# Refining a nanobody against an Asgard thiamine-binding protein

The nanobody in this study covered a surface made mostly of β-strands and their adjoining loops, where hydrophobic side chains lay among acidic and basic ones. That surface belongs to a thiamine-binding protein domain-containing protein from the Asgard group, and the sequence used may represent a single domain.

Target sequence: MDNDISPKMKVIAELTYSVIGPESTSVSKYIKKAVKVIDSFSEIKTLHHPMGTIIEADDIDTIFKVVKKGHEALFDEGIQRVMTRLTIDDRRDKTRKMEDKVSALK

Starting nanobody: QVQLQESGGGLVQAGGSLRLSCAASGSISDIVYAGWYRQAPGKEREFVAAIFLSGRTYYADSVKGRFTISRDNAKNTVYLQMNSLKPEDTAVYYCAVVIYSDVGKLYWGQGTQVTVSS

Predicted structure:
């Protein structure tokens, strides 16, 4: 069963942290701390873009673990409120893209 | 492996509108993230707009309310509707995408010129 070459279950997430309270120039310092924490996880792939971070992981537990660690990192040095927005796409269908491509070729 | 082709640029008078398109081809899985960036001569490339797989959109403050990003997943195409154009919107506009299962890589288009005359 585990040796089946069926499509792997991958979880995609979009993550945004917003810190409440500090001036805008100091916000980047805290966001950089969270980014470093997230990037320390070797089991994920990430893309950091101006409005947040895209994460790819093998399972949803990894997404929550990584996001929690990044969230906690923001509370250093006097931050008292963090808003975390997380959107998760947990894809477990293995044939939708193949069927769409075959239809497009006809 | 993914190729991006922007189109729809050109010369337009201030107050006018343009619609940019970014068509993705090649070894395509679903687009997870699509963004539009722009670069004026002698300046650094700057973020314009983005759309995530969920449909959530983001805009730079300078274009909010004037530009709308959208996508057509069946055509693997991303659009940027640009209204109320200003001379400061003049730049080369680049499409960038992230595809499923290759999140660590950002694919870039070649760019399309937008010129807004007063």

Nothing here was measured: every structure and every effect on binding is a prediction. Residues are numbered sequentially along each chain, without an antibody numbering scheme. Each design made one substitution in the parent sequence, meaning the best binder found up to that point.

## 1. D30W

Binder D30, in CDR1, formed a salt bridge with target R91. Placed in the starting sequence, D30W appeared favorable to predicted binding, and it was carried forward.

The tryptophan lay against target M9, R91 and K94, while binder Y100 lost its contact with R91. A broad ring can cover methionine and the aliphatic stems of basic residues, and this longer reach probably outweighed the lost salt bridge.

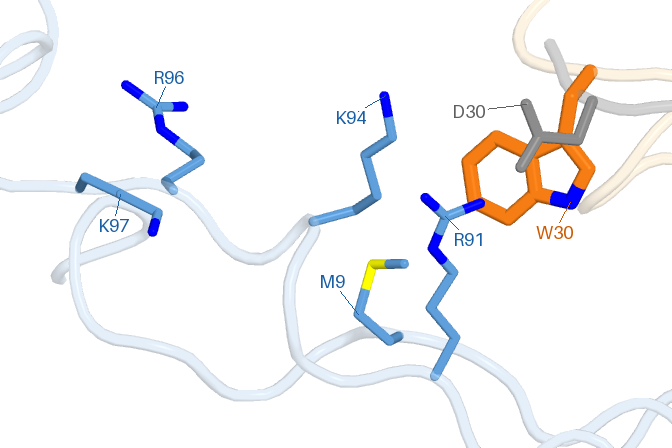
D30W, with the old side chain in gray, the new one in orange, and target M9, R91 and K94 in blue. In every panel, a dashed line is a polar contact in that particular model; a bond that most other predictions lack is treated as absent in the text.

## 2. Y100H

In CDR3, binder Y100 rested on target M9, K10 and I12 and hydrogen-bonded to the K10 backbone. For the Y100H variant, the computed affinity declined.

Histidine kept the hydrogen bond and still touched M9 and I12, but the packing against K10 disappeared, as did the backbone hydrogen bond from binder S101 to target E56. The smaller ring may have supported the loop less well.

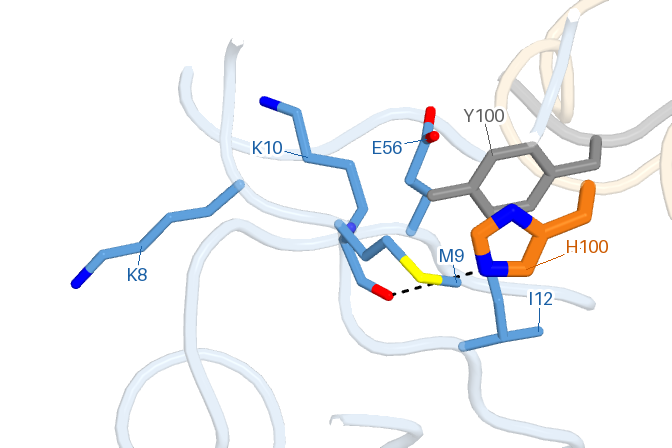
Y100H beside target M9, K10, I12 and E56.

## 3. Y58A

Binder Y58, in CDR2, leaned on target M51. Set against the parent sequence, Y58A was predicted to be about equivalent, and the tyrosine stayed.

Alanine still reached M51, and binder R56 gained a salt bridge with target E14. Either the ring contributed little in this parent, or the new charge pair made up for its removal.

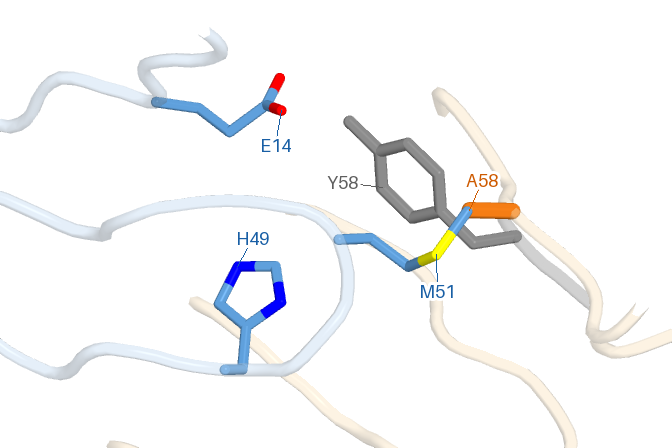
Y58A near target E14, H49 and M51.

## 4. Y100P

Y100P replaced the binder tyrosine that spanned target M9, K10 and I12. Its modelled effect was to reduce target engagement relative to the parent sequence.

Proline only grazed target I12 and E56 and made no hydrogen bond to K10. Binder W30 also let go of target M9, and binder V98 of target L47. Proline's short, constrained ring probably both removed packing and distorted CDR3.

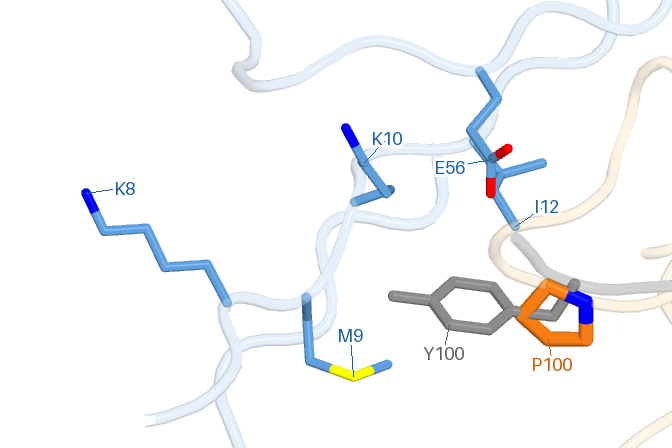
Y100P with target M9, K10, I12 and E56.

## 5. S101G

Binder S101, in CDR3, made backbone hydrogen bonds with target K45 and E56. What S101G did to predicted binding was improve it, so it joined W30 in the parent sequence.

Glycine retained the bond to E56 but not the one to K45, so the contacts alone did not explain the gain. Glycine may have allowed a backbone conformation that was strained with a side chain present.

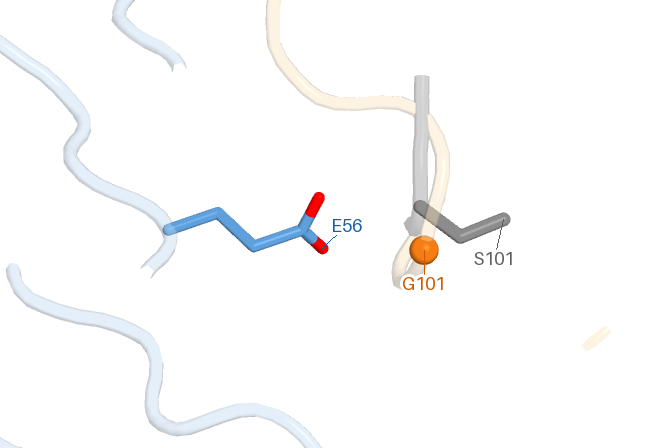
S101G next to target E56.

## 6. F52L

The ring of binder F52, in CDR2, sat against target E14. In the parent sequence, F52L seemed to favor computed binding, and it was kept alongside W30 and G101.

Leucine touched target I54 as well as E14. Binder S54 gained a backbone hydrogen bond to E14, and binder Y58 now reached target H49. The smaller, branched side chain plausibly let CDR2 settle more closely onto the strands.

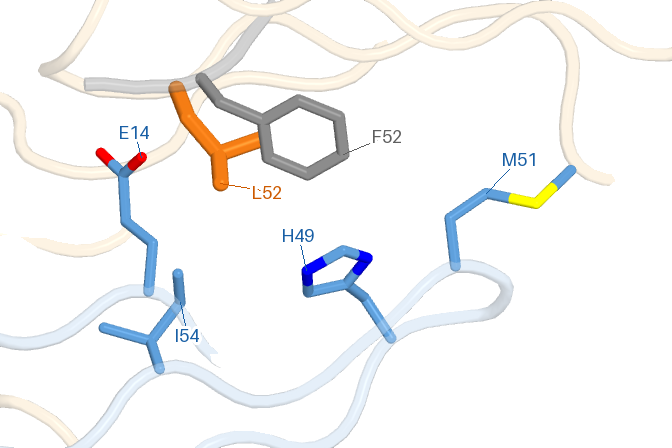
F52L among target E14, H49, M51 and I54.

## 7. D102N

Binder D102, in CDR3, made only glancing contact with target E56. For the D102N variant, the expected affinity held steady, and the substitution was not adopted.

Asparagine brushed target K45 and E56, and binder L53 picked up a contact with target I12. Removing a negative charge near a glutamate can help, but this side chain was probably too peripheral for that to matter.

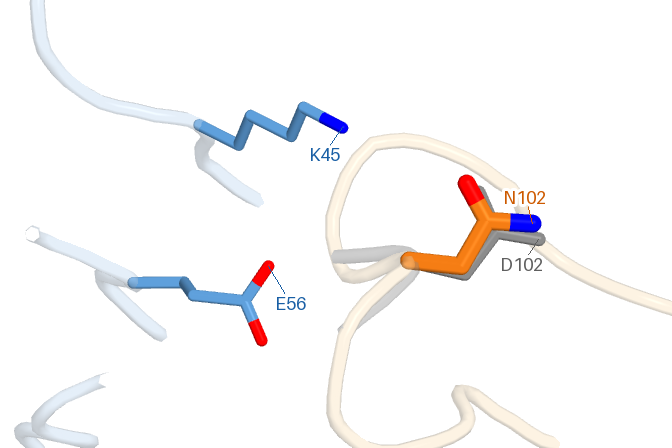
D102N near target K45 and E56.

## 8. V103A

Binder V103, in CDR3, nestled among target K45, T46, I54 and E56. Compared with the parent sequence, V103A was predicted to bind more weakly.

Alanine reached only E56. In CDR2, binder L52 left target I54, and binder L53 and S54 lost their backbone hydrogen bonds to target E14, although L53 gained packing along target I12, A13 and E14. Valine's branches likely filled a hollow and helped seat the nanobody.

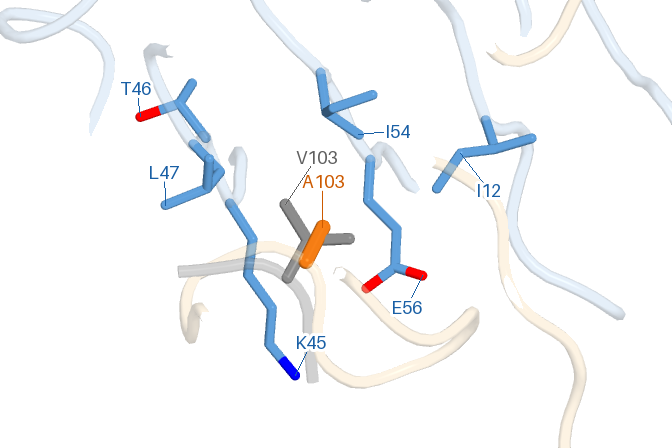
V103A with target K45, T46, I54 and E56.

## 9. Y33T

Binder Y33, in CDR1, lay across target H49 and I54. The computed effect of Y33T on target engagement was a large reduction from the parent sequence.

Threonine touched I54 but not H49. Binder F47, L52 and Y58 also parted from target P50, I54 and H49, respectively, and new CDR2 contacts with target E14 and T87 did not compensate. This suggested that the tyrosine organized the packing around it.

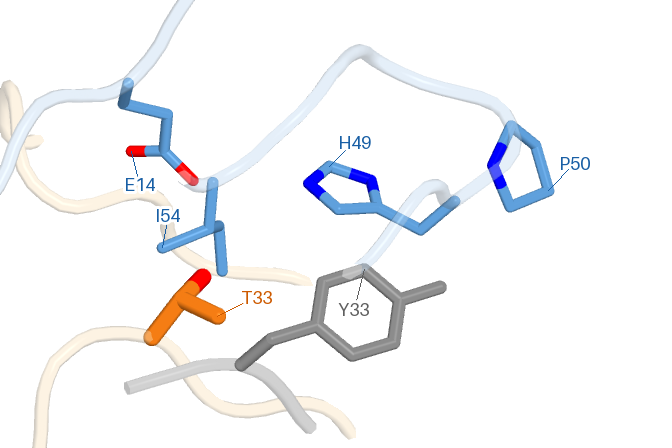
Y33T beside target H49, P50 and I54.

## 10. W30E

Binder W30 covered target M9, R91 and K94. In the parent sequence, W30E seemed inconsequential for predicted binding, so tryptophan remained.

Glutamate formed a salt bridge with R91, binder Y100 regained contact with that arginine, and binder L53 met target I12. Charge pairing could apparently stand in for ring packing. Glutamate's extra length may have suited it better than the original aspartate, though the two were never compared in the same parent.

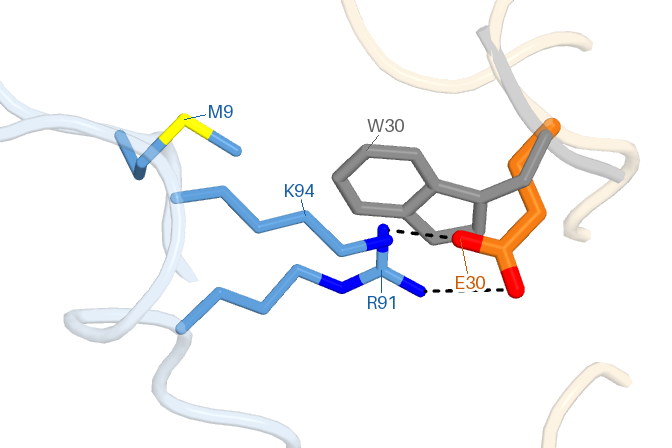
W30E with target M9, R91 and K94.

## 11. L52P

Binder L52 bridged target E14 and I54. Introduced into the parent sequence, L52P appeared unfavorable to modelled binding.

Proline stayed against E14 but lost I54, and the backbone hydrogen bonds from binder L53 and S54 to E14 disappeared. Its restricted backbone probably bent CDR2 away from the shape those bonds required.

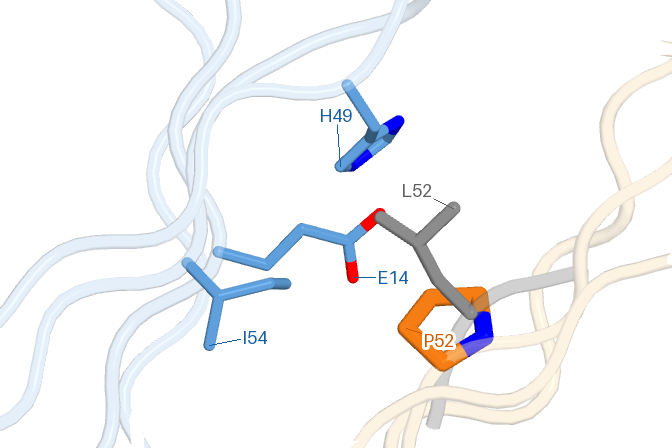
L52P near target E14, H49 and I54.

## 12. G101E

Binder G101 held target E56 through a backbone hydrogen bond. For the G101E variant, the predicted affinity fell.

Glutamate found no lasting partner on the target. Binder V32 gained contact with target I54, but binder L52 lost it, and binder Y58 left target H49. Reduced backbone freedom, repulsion from E56, or both could have been responsible.

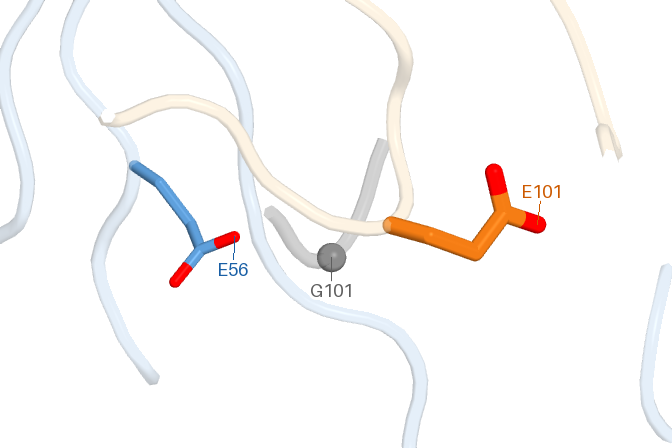
G101E next to target E56.

## 13. L52D

L52D put an aspartate where the binder's leucine touched target E14 and I54. Against the parent sequence, its computed binding was weaker.

Aspartate lost I54 and brought a negative charge close to E14, which no longer hydrogen-bonded to binder L53 or S54. Binder V98 and G101 gained contacts with target I54 and K45, respectively, but repulsion and the disturbance of CDR2 likely cost more.

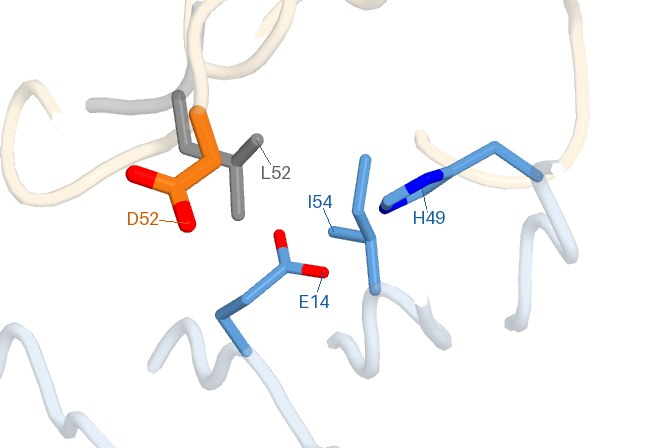
L52D beside target E14, H49 and I54.

## 14. Y100D

In the current parent sequence, binder Y100 lay on target K10 and I12 and bonded to the K10 backbone. The effect of Y100D was a steep drop in predicted target engagement.

Aspartate kept neither the packing nor the hydrogen bond, and its charge sat near target E56. It was probably too short to reach the tyrosine's partners, leaving repulsion with nothing to offset it.

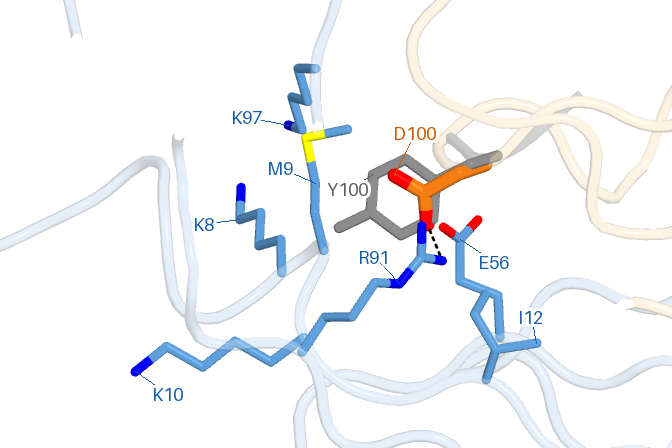
Y100D with target K10, I12 and E56.

## 15. Y58E

Since the adoption of L52, binder Y58 had touched both H49 and M51 of the target. What Y58E did to modelled binding, relative to the parent sequence, was reduce it.

Glutamate retained only M51, and binder L52 slipped off target I54. Because alanine had been tolerated, the likelier problem was a charge in nonpolar surroundings. However, alanine was tested in an earlier parent, and the ring may have mattered more once it reached H49.

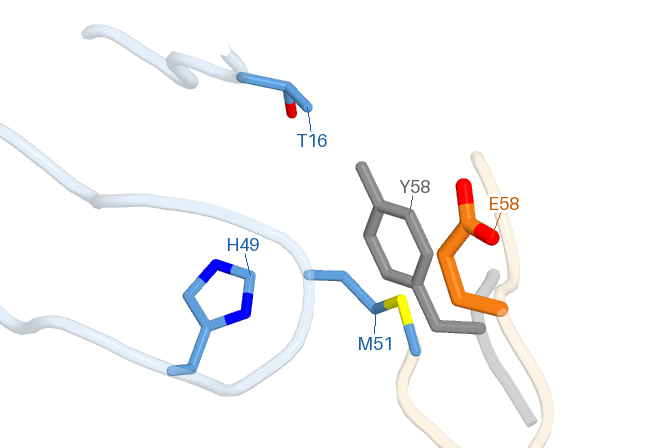
Y58E near target T16, H49 and M51.

## 16. R56G

Binder R56, in CDR2, lay against target R85 despite their shared positive charge. In the parent sequence, R56G seemed unfavorable to predicted binding.

Glycine made no consistent contact with the target. Binder L53 gained packing on target I12 and E14, while binder L52 and Y58 lost target I54 and H49, respectively. Arginines can stack despite their charge, so the substitution may have removed useful packing as well as loosening CDR2.

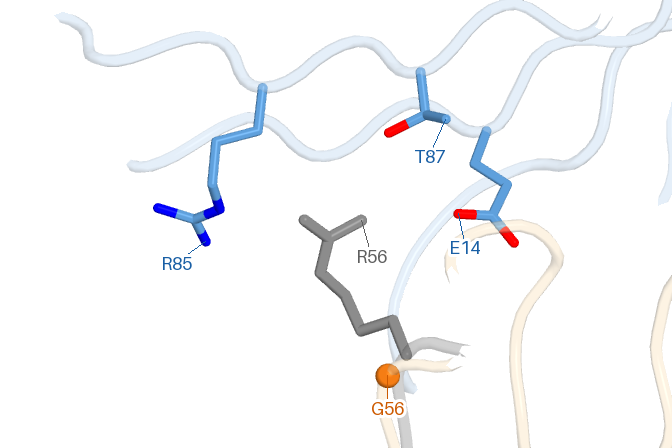
R56G with target E14, R85 and T87.

## 17. Y100E

Y100E exchanged the binder ring that rested on target K10 and I12 for a glutamate. For this variant, the computed affinity declined from that of the parent sequence.

Glutamate kept the hydrogen bond to the K10 backbone, touched target M9 and I12, and formed a salt bridge with target R96, but it also lay near the acidic target E56. Its reach may explain why it suffered less than aspartate while still failing to replace tyrosine.

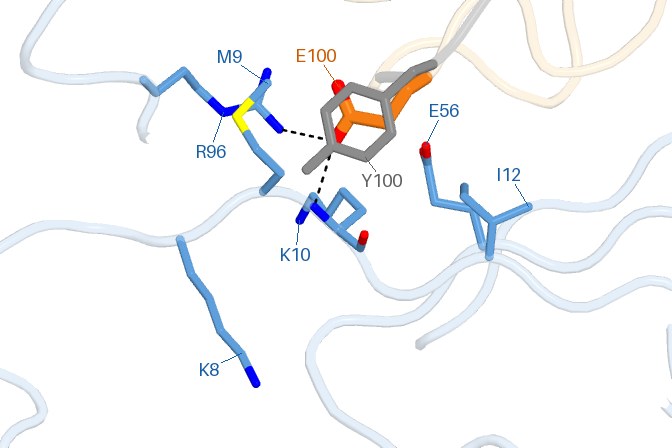
Y100E among target M9, K10, I12, E56 and R96.

## 18. Y33H

Y33H changed the binder ring lying over target H49 and I54. Compared with the parent sequence, it was predicted to bind far more weakly.

Histidine touched both residues and added a hydrogen bond to target E14, while binder L52 and L53 found new packing. Yet, as with threonine, binder F47, L52 and Y58 lost target P50, I54 and H49, respectively. The shared pattern suggested that the surrounding contacts depended on tyrosine's full size and shape.

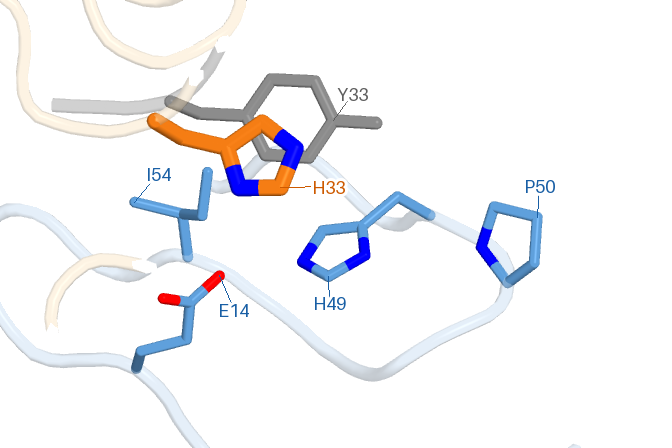
Y33H beside target E14, H49, P50 and I54.

## What this target wants from a binder

The best design combined D30W, F52L and S101G. It was predicted to bind far better than the starting nanobody, and its interface was modelled with confidence.

Final nanobody: QVQLQESGGGLVQAGGSLRLSCAASGSISWIVYAGWYRQAPGKEREFVAAILLSGRTYYADSVKGRFTISRDNAKNTVYLQMNSLKPEDTAVYYCAVVIYGDVGKLYWGQGTQVTVSS

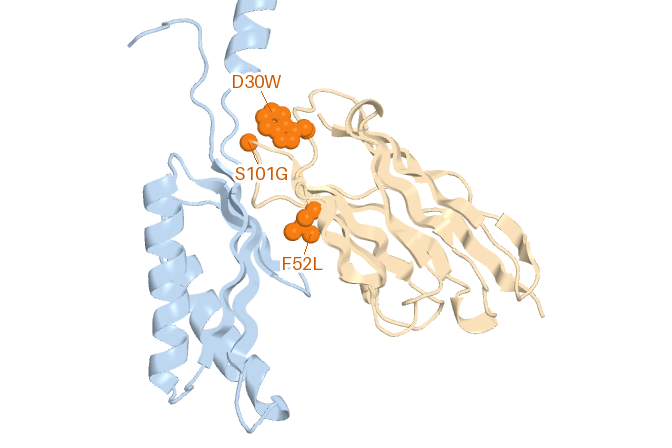
The whole final complex, with the target in pale blue, the binder in pale orange, and the side chains that differ from the start as orange spheres.

The predictions favored tyrosine at binder position 33, over target H49 and I54, and at position 100, along target K10 and I12. Every replacement tried at either site fared worse, even histidine. Valine at binder position 103 was preferred to alanine for filling the space between target K45, T46, I54 and E56.

Around these anchors, the models favored leucine at binder position 52, touching target I54 while the neighboring backbone bonded to target E14, and glycine at position 101, beside target E56. Binder position 30 accepted either tryptophan or glutamate against target R91. Arginine was preferred to glycine at binder position 56, whereas 102 tolerated asparagine and 58, in an early parent, tolerated alanine.

The predictions argued against proline at binder positions 52 and 100, and against acidic side chains at 52, 58, 100 and 101, most of which lay near target E14 or E56. They generally favored preserving the packing across the strands over gaining an isolated hydrogen bond or salt bridge at its expense.